# A nanobody against a phage protein, replacement by replacement

The surface that this nanobody covered on its target, a phage protein, was mostly helical, with a short stretch of loop. It mixed hydrophobic side chains with polar ones, including several aspartates. Every structure and outcome described here was predicted by computation, and none came from a laboratory measurement.

Target sequence, possibly one domain of the protein: MEKSQFEELKNGVQEIIDLMVAKDTKAANNKLLEVSEKLDEFLDHTDEDDDLIEISKYQVLINQLFQKINPEEEGE

Starting nanobody (VHH, 125 residues): QLQLQESGPGLVKPSETLSLTCTVSGGSVSEKKYYWGWIRQPPGKGLEWIGHILSHGYTFYNPSLENRVTISVDTSKNQFSLKLSSVTAADTAVYYCAREALTASFYRGDNIDYRGQGTLVTVSS

This is the structural model for those sequences.
């Protein structure tokens, strides 16, 4: 997988963060879904171990961003 | 069909290390694009994700537990394992091993496609 494809993911994540800072939750969620779809596309087209590790780091990051944008119901 | 089975001691003393093994049959822990993970459910509480490992050995842990958790894989035995150090009564729970898909749906916290039956581990003096 080319470096430019991971740059695309990096830029997408930065845009999610910018939208969170702007408190535009709807736009942040829409961009998060867009980045998630791009991740799945990359996942479908790679079997290289180093690329899979990098993709998994983005998925963990996206999960963390999702939870910050959409906090789960607070515990009792 | 893929099956996961937890094994290990059901009783662990406080301050000791909880050690569990998950044996995978009908599939391979070396299969790419899956995480192999551990979750637990304390009595009367919700599920808590502990952590997971990619087949190549790269690990991710719940930040609240990361200083006490080690997850490893043994491809020759088709197993993966959990070690949780310095246990207390708060670590009493049903422990499940699981396969988690490496997909976009992961960010919703609902990517487990196979789970073991669970094993109760009690931490008691």
């Amino acid at each position: 997988m080319e470096k430019s494809q991971f740059e695309e993911l990096k830029n997408g994540v930065q845009e999610i963060i910018d939208l969170m800072v702007a408190k535009d939750t709807k736009a942040a969620n829409n961009k998060l879904l867009e980045v998630s779809e791009k991740l799945d596309e990359f996942l479908d087209h790679t079997d290289e171990d180093d690329d899979l590790i990098e993709i998994s780091k983005y998925q963990v990051l996206i999960n963390q961003l999702f939870q910050k944008i959409n906090p789960e119901e607070e515990g009792e | 069909q893929l099956q996961l089975q937890e094994s290990g001691p059901g009783l662990v003393k406080p301050s000791e290390t909880l050690s569990l093994t998950c044996t995978v049959s009908g599939g391979s822990v070396s299969e790419k694009k899956y995480y192999w993970g551990w979750i637990r459910q304390p009595p009367g509480k919700g599920l808590e994700w502990i952590g997971h490992i990619l087949s190549h050995g790269y690990t991710f842990y719940n930040p609240s537990l990361e200083n006490r958790v080690t997850i490893s894989v043994d491809t020759s035995k088709n197993q993966f394992s959990l070690k949780l150090s310095s246990v207390t009564a708060a670590d009493t729970a049903v422990y499940y091993c699981a396969r988690e898909a490496l997909t976009a749906s992961f960010y919703r916290g609902d990517n487990i496609d196979y789970r073991g039956q669970g094993t109760l581990v009690t931490v008691s003096s």

Numbering runs sequentially along each chain rather than following an antibody scheme, and CDR1 to CDR3 are the nanobody's variable loops. A script chose the replacements, and each trial was built on, and compared with, the best design so far.

## Trial 1: p.Phe106Leu

Binder Phe106, in CDR3, only grazed target Asn63. With leucine there, the design ranked better, and the replacement was carried forward. Leu106 rested against target Ser36, Ile62 and Phe66, while nearby hydrogen bonds rearranged. The smaller, more flexible side chain probably fitted this largely hydrophobic patch more easily than the ring.

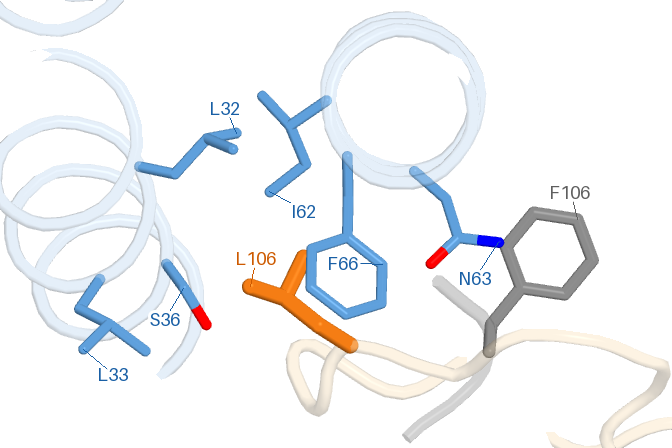
The p.Phe106Leu site with the old binder laid onto the new pose, showing the old side chain in gray, the new in orange, and target residues including Ser36, Ile62 and Phe66 in blue. Only one of the repeated predictions is pictured each time, with dashes for its possible hydrogen bonds; some don't hold up in repeat predictions, and the text doesn't count them.

## Trial 2: p.Leu102Met and p.Thr103Arg

In CDR3, Leu102 lay against target Leu43, Ser56 and Gln59, while Thr103 hardly reached target Leu43 and Gln59. The pair ranked better, and both were kept. Met102 still met target Leu43 and Ser56, and Arg103 formed salt bridges with target Asp40 and Asp44. Charge pairing was a plausible reason, although neither replacement was tested alone.

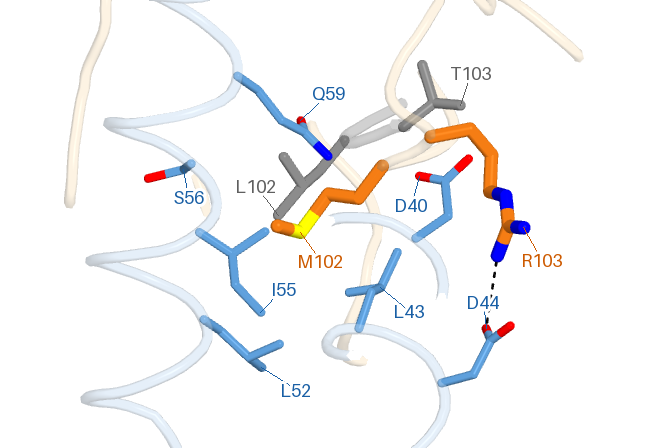
Replacements p.Leu102Met and p.Thr103Arg beside target Asp40, Leu43, Asp44 and Ser56.

## Trial 3: p.Tyr35Phe

Tyr35, in CDR1, sat against target Ser56 and hydrogen-bonded to target Gln59. Removing its hydroxyl made the design rank worse, so tyrosine stayed. Phe35 preserved the packing but could not form the hydrogen bond, whose loss was the likely cost.

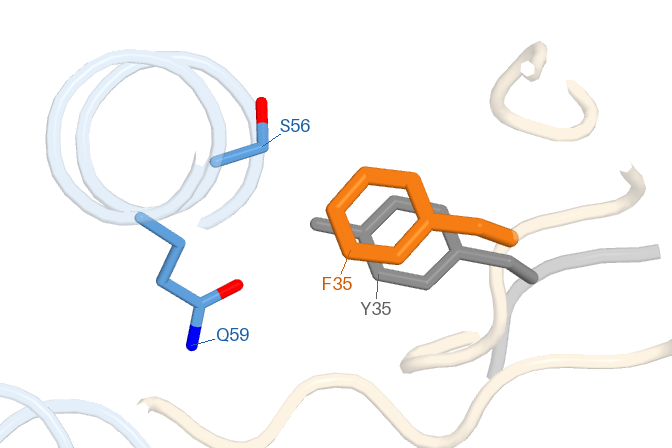
Replacement p.Tyr35Phe with target Ser56 and Gln59.

## Trial 4: p.Tyr35Phe and p.Phe60Met

Binder Tyr35, the partner of target Gln59, was replaced together with CDR2's Phe60, which touched target Ser56 and Val60. This combination ranked worse and was dropped. Met60 kept the same neighbours, while Phe35 again lacked the hydrogen bond. That loss may have sufficed, leaving methionine's own effect unclear.

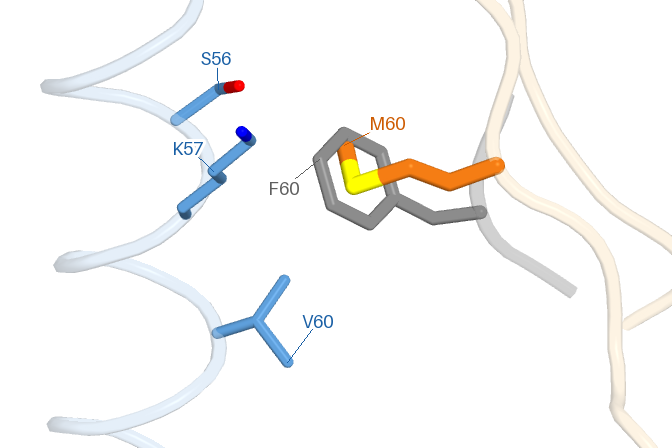
Replacement p.Phe60Met with target Ser56, Lys57 and Val60.

## Trial 5: p.Lys33His

Lys33, in CDR1, made a salt bridge with target Asp47, hydrogen-bonded to the target backbone at Leu43 and Thr46, and lay along target Leu43 and Leu52. Histidine ranked worse and was not kept. It retained the packing and the Thr46 bond, but lost the Leu43 bond and offered Asp47 only a hydrogen bond. Shorter and mostly neutral, it probably suited this acidic loop less well.

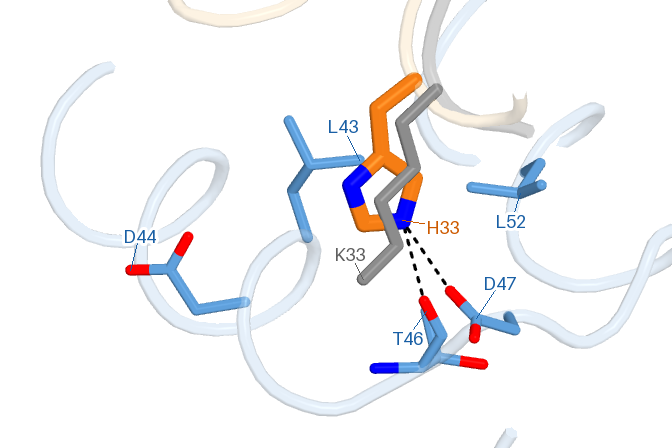
Replacement p.Lys33His among target Leu43, Thr46, Asp47 and Leu52.

## Trial 6: p.Tyr58Lys and p.Leu106Val

CDR2's Tyr58 covered target Ile53 and Lys57, and binder Leu106 now touched target Leu32, Leu33 and Phe66. The variant ranked worse and was set aside. Lys58 only brushed target Ser56, and Val106 reached target Phe66 alone. Packing shrank at both sites, so either could have been responsible.

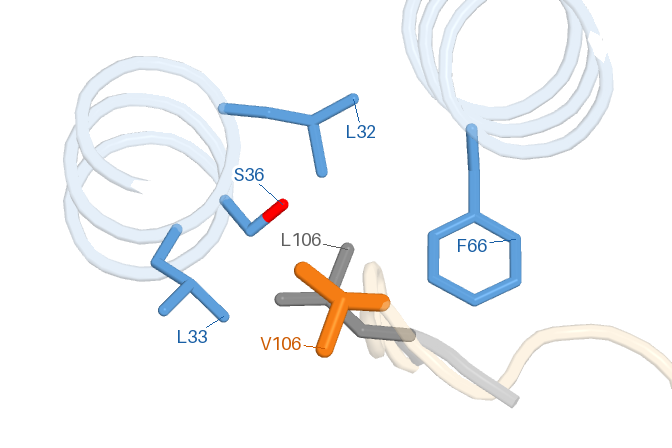
Replacement p.Leu106Val near target Leu32, Leu33 and Phe66.

## Trial 7: p.Phe60Glu and p.Arg108Leu

Binder Phe60 rested on target Ser56 and Val60, whereas CDR3's Arg108 skimmed target Gln67. The ranking was about the same, and neither replacement was adopted. Glu60 kept the ring's partners, and Leu108 scarcely met target Asn63. Position 60 apparently did not require an aromatic side chain, though opposing effects could have cancelled.

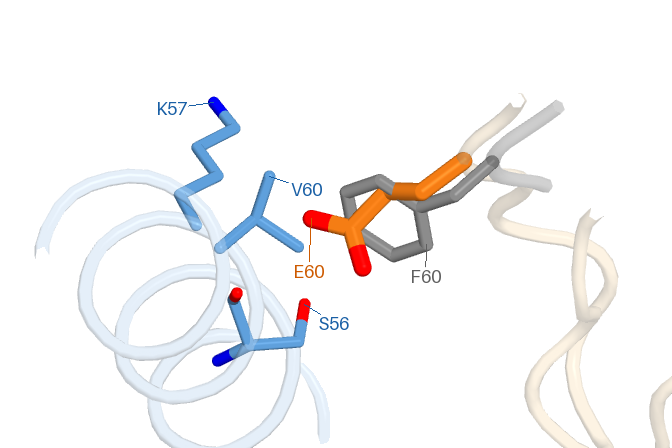
Replacement p.Phe60Glu with target Ser56, Lys57 and Val60.

## Trial 8: p.His56Trp

Binder His56, in CDR2, lay against target Asp49 and Ile53. Tryptophan ranked worse and was discarded. It kept those contacts and added target Leu52, so lost packing did not explain the result. Perhaps the larger ring crowded the site or shielded the aspartate from water.

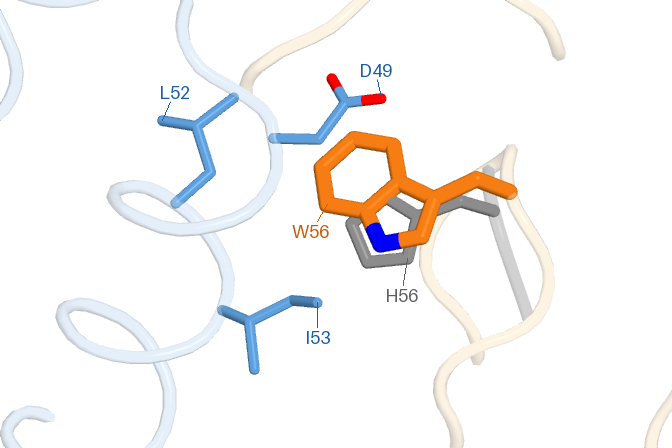
Replacement p.His56Trp beside target Asp49, Leu52 and Ile53.

## Trial 9: p.His56Ser

The same binder histidine, touching target Asp49 and Ile53, became serine. This design ranked better and became the best design so far. The serine contacted only target Asp49, so no added interaction accounted for the gain. Together with the tryptophan result, this suggested that a small polar group was easier to accommodate beside the aspartate.

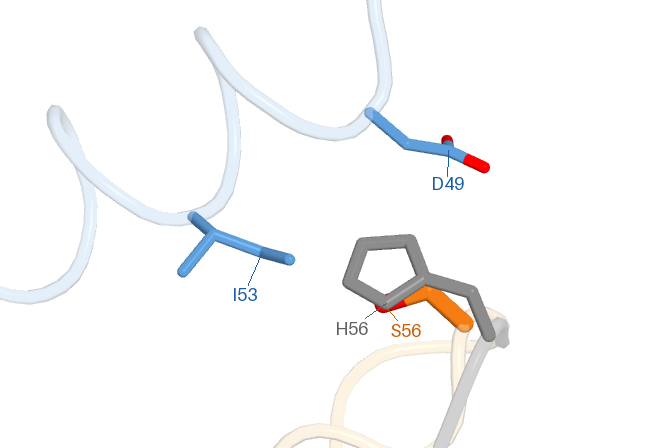
Replacement p.His56Ser beside target Asp49 and Ile53.

## Trial 10: p.Ser105Arg

Ser105, in CDR3, hydrogen-bonded to target Asp40 through both backbone and side chain. Arginine left the ranking essentially unchanged, and serine stayed. Arg105 lost those bonds and only grazed target Asn63, but binder Leu106 and Arg108 gained packing, which may have compensated.

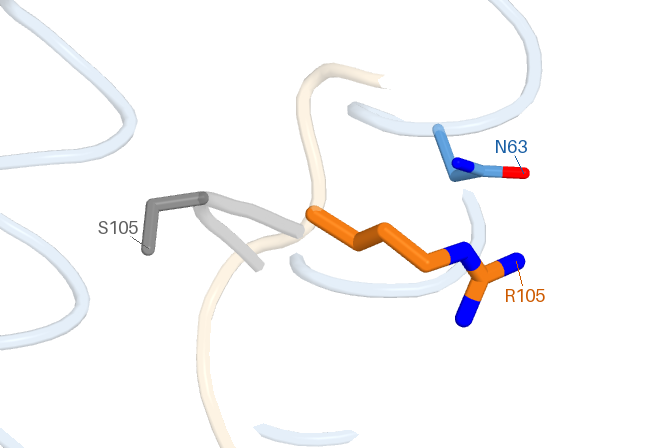
Replacement p.Ser105Arg near target Asn63, with the old binder laid onto the new pose.

## Trial 11: p.Gly109Ala

CDR3's Gly109 made marginal contact with target Glu74. The alanine variant ranked about level and was not retained. Ala109 had no lasting contact with the target, so its added methyl group probably lay outside the working interface.

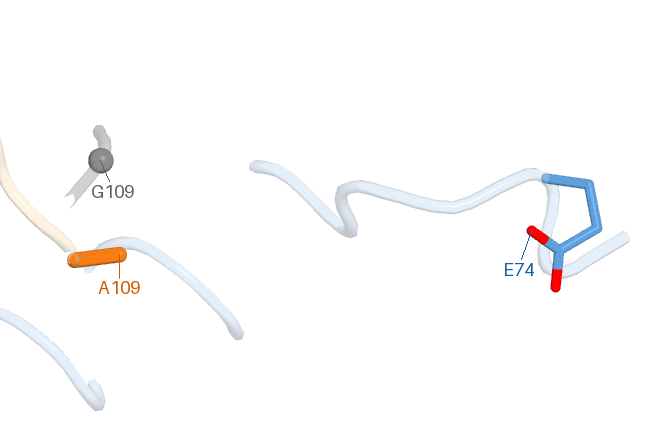
Replacement p.Gly109Ala with target Glu74.

## Trial 12: p.Tyr107Trp

Tyr107, in CDR3, leaned on target Leu33. Tryptophan ranked much the same, so tyrosine remained. Trp107 met target Leu32 and Phe66 instead, apparently exchanging one hydrophobic resting place for a comparable one.

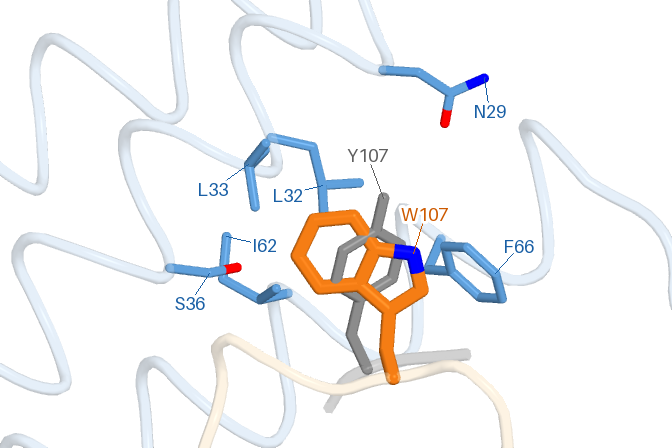
Replacement p.Tyr107Trp near target Leu32, Leu33 and Phe66.

## Trial 13: p.Leu54Val and p.Tyr58Gln

In CDR2, Leu54 and Tyr58 both pressed against target Ile53, and the tyrosine also covered target Lys57. The resulting design ranked far worse and was rejected. Val54 and Gln58 hardly reached the target, and binder Met102 lost contact with target Ser56. Uncovering target Ile53 probably removed important hydrophobic burial, although each replacement's share could not be separated.

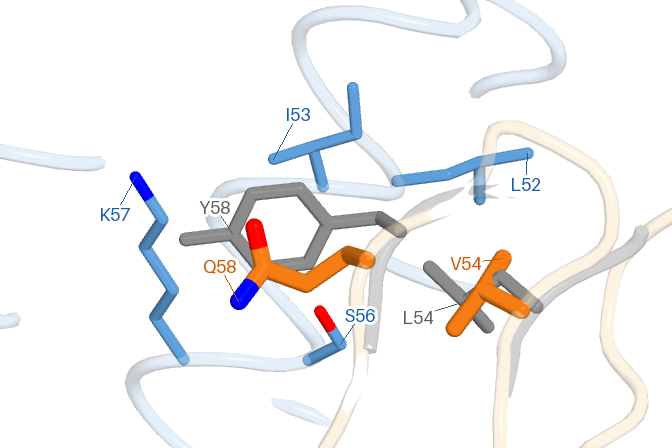
Replacements p.Leu54Val and p.Tyr58Gln with target Leu52, Ile53, Ser56 and Lys57.

## Trial 14: p.Tyr107Asn and p.Arg108Pro

Binder Tyr107 touched target Leu33, and binder Arg108 at this stage lay against target Phe66. The ranking hardly moved, and the pair was not kept. Asn107 merely brushed target Phe66, as Pro108 did target Gln67. The lost packing therefore seemed to have contributed little.

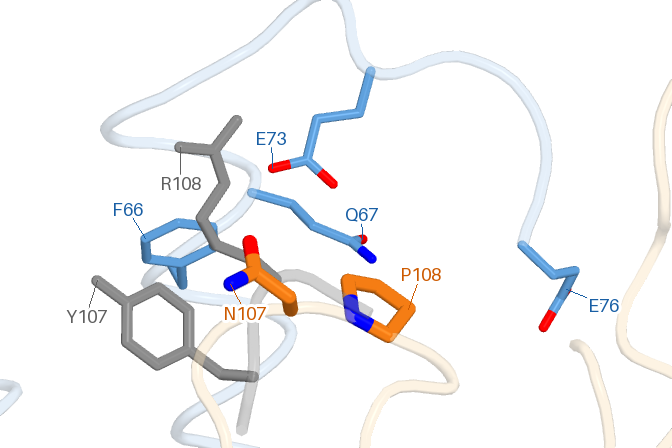
Replacements p.Tyr107Asn and p.Arg108Pro near target Phe66 and Gln67, with the old binder laid onto the new pose.

## Trial 15: p.Tyr107Leu

Binder Tyr107, still against target Leu33, was exchanged for leucine. The design ranked about equally, and tyrosine was retained. Leu107 found no stable partner on the target, further suggesting that this side chain mattered little.

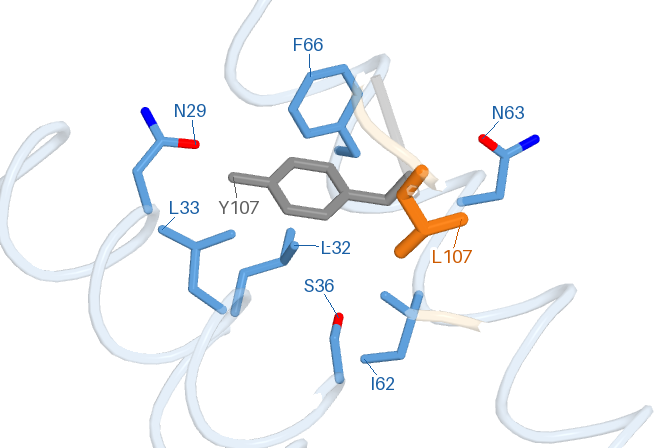
Replacement p.Tyr107Leu with target Leu32, Leu33 and Phe66.

## Trial 16: p.Arg103His and p.Arg108His

Binder Arg103 lay against target Asp40 and formed a salt bridge with target Asp44, while binder Arg108 touched target Phe66. With both as histidine, the design ranked about the same and was not adopted. His103 met target Leu43, His108 made no steady contact, and binder Met102 gained a backbone hydrogen bond to target Gln59. Either the new contacts compensated, or the salt bridge mattered less than trial 2 suggested.

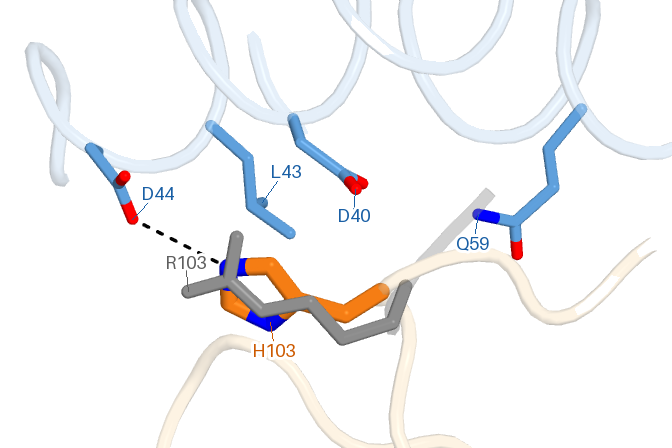
Replacement p.Arg103His among target Asp40, Leu43, Asp44 and Gln59.

## Trial 17: p.Phe60Asn

Binder Phe60 spanned target Ser56, Lys57 and Val60. Asparagine ranked better and was carried forward. Asn60 hydrogen-bonded to target Ser56 and still touched target Val60. The binder's framework residue Trp49 also reached that valine, and binder Leu54 gained target Leu52 and Ser56. A compact, neutral amide may have satisfied the serine's hydroxyl while letting its neighbours settle closer.

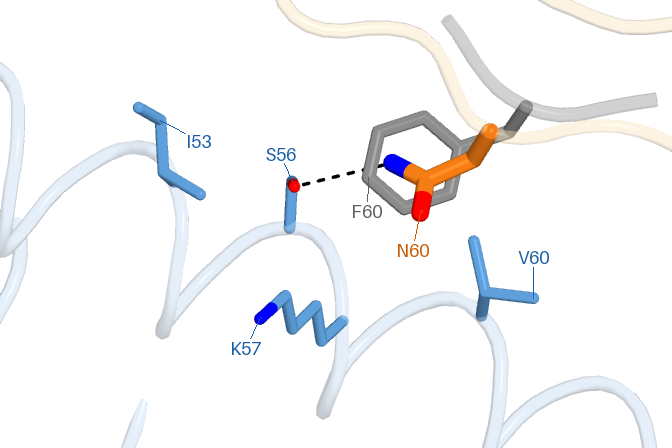
Replacement p.Phe60Asn with target Ile53, Ser56, Lys57 and Val60.

## Trial 18: p.Arg108Pro

Binder Arg108 now only skimmed target Val60 and Asn63. Proline made no appreciable difference to the ranking, so arginine stayed. Pro108 rested on target Asn63 and binder Arg103 gained target Leu43, but binder Tyr35, Trp49 and Leu54 each lost some packing. These shifts may have balanced out.

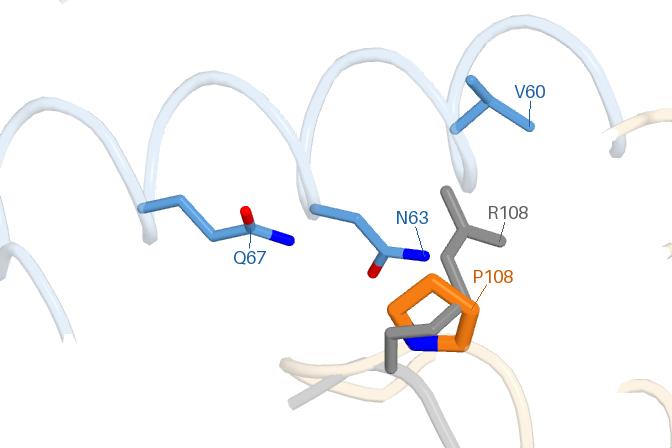
Replacement p.Arg108Pro near target Val60, Asn63 and Gln67.

## The resulting design and what the target favored

The overall best design came from trial 17 and carried p.His56Ser, p.Phe60Asn, p.Leu102Met, p.Thr103Arg and p.Phe106Leu. It ranked far better than the start, and its interface was predicted with confidence.

Final sequence: QLQLQESGPGLVKPSETLSLTCTVSGGSVSEKKYYWGWIRQPPGKGLEWIGHILSSGYTNYNPSLENRVTISVDTSKNQFSLKLSSVTAADTAVYYCAREAMRASLYRGDNIDYRGQGTLVTVSS

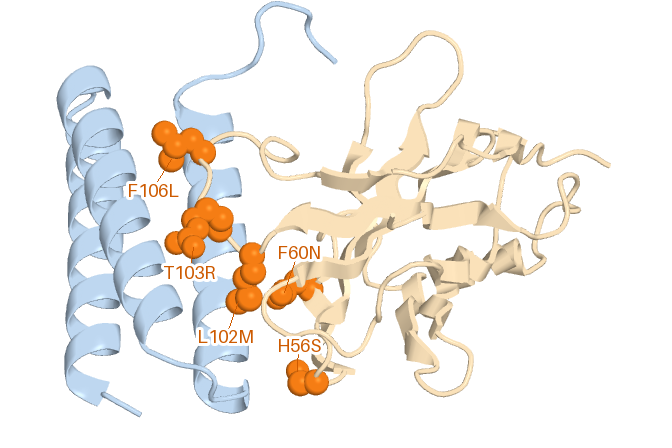
The whole final complex, with the target pale blue, the binder pale orange and side chains that differ from the start as orange spheres.

The predictions favored hydrophobic cover supported by well-placed polar groups. Binder Leu54 and Tyr58 covered target Ile53, and binder Leu106 reached the patch around target Phe66. In CDR1, a long, positive Lys33 suited target Asp47 and the nearby backbone, while Tyr35 supplied a hydroxyl for target Gln59. In CDR2, small polar residues fared best at positions 56 and 60: serine beside target Asp49, and asparagine beside target Ser56.

Binder Met102 and Arg103 were favored as a pair, facing target Leu43 and its neighbouring aspartates, although the arginine did not appear essential. Binder positions 105 and 107 to 109 tolerated the replacements tried, without benefit.

The predictions argued against bulky rings at binder positions 56 and 106, against histidine in place of Lys33, and against removing the Tyr35 hydroxyl. Above all, they disfavored giving up the packing of binder Leu54 and Tyr58 together.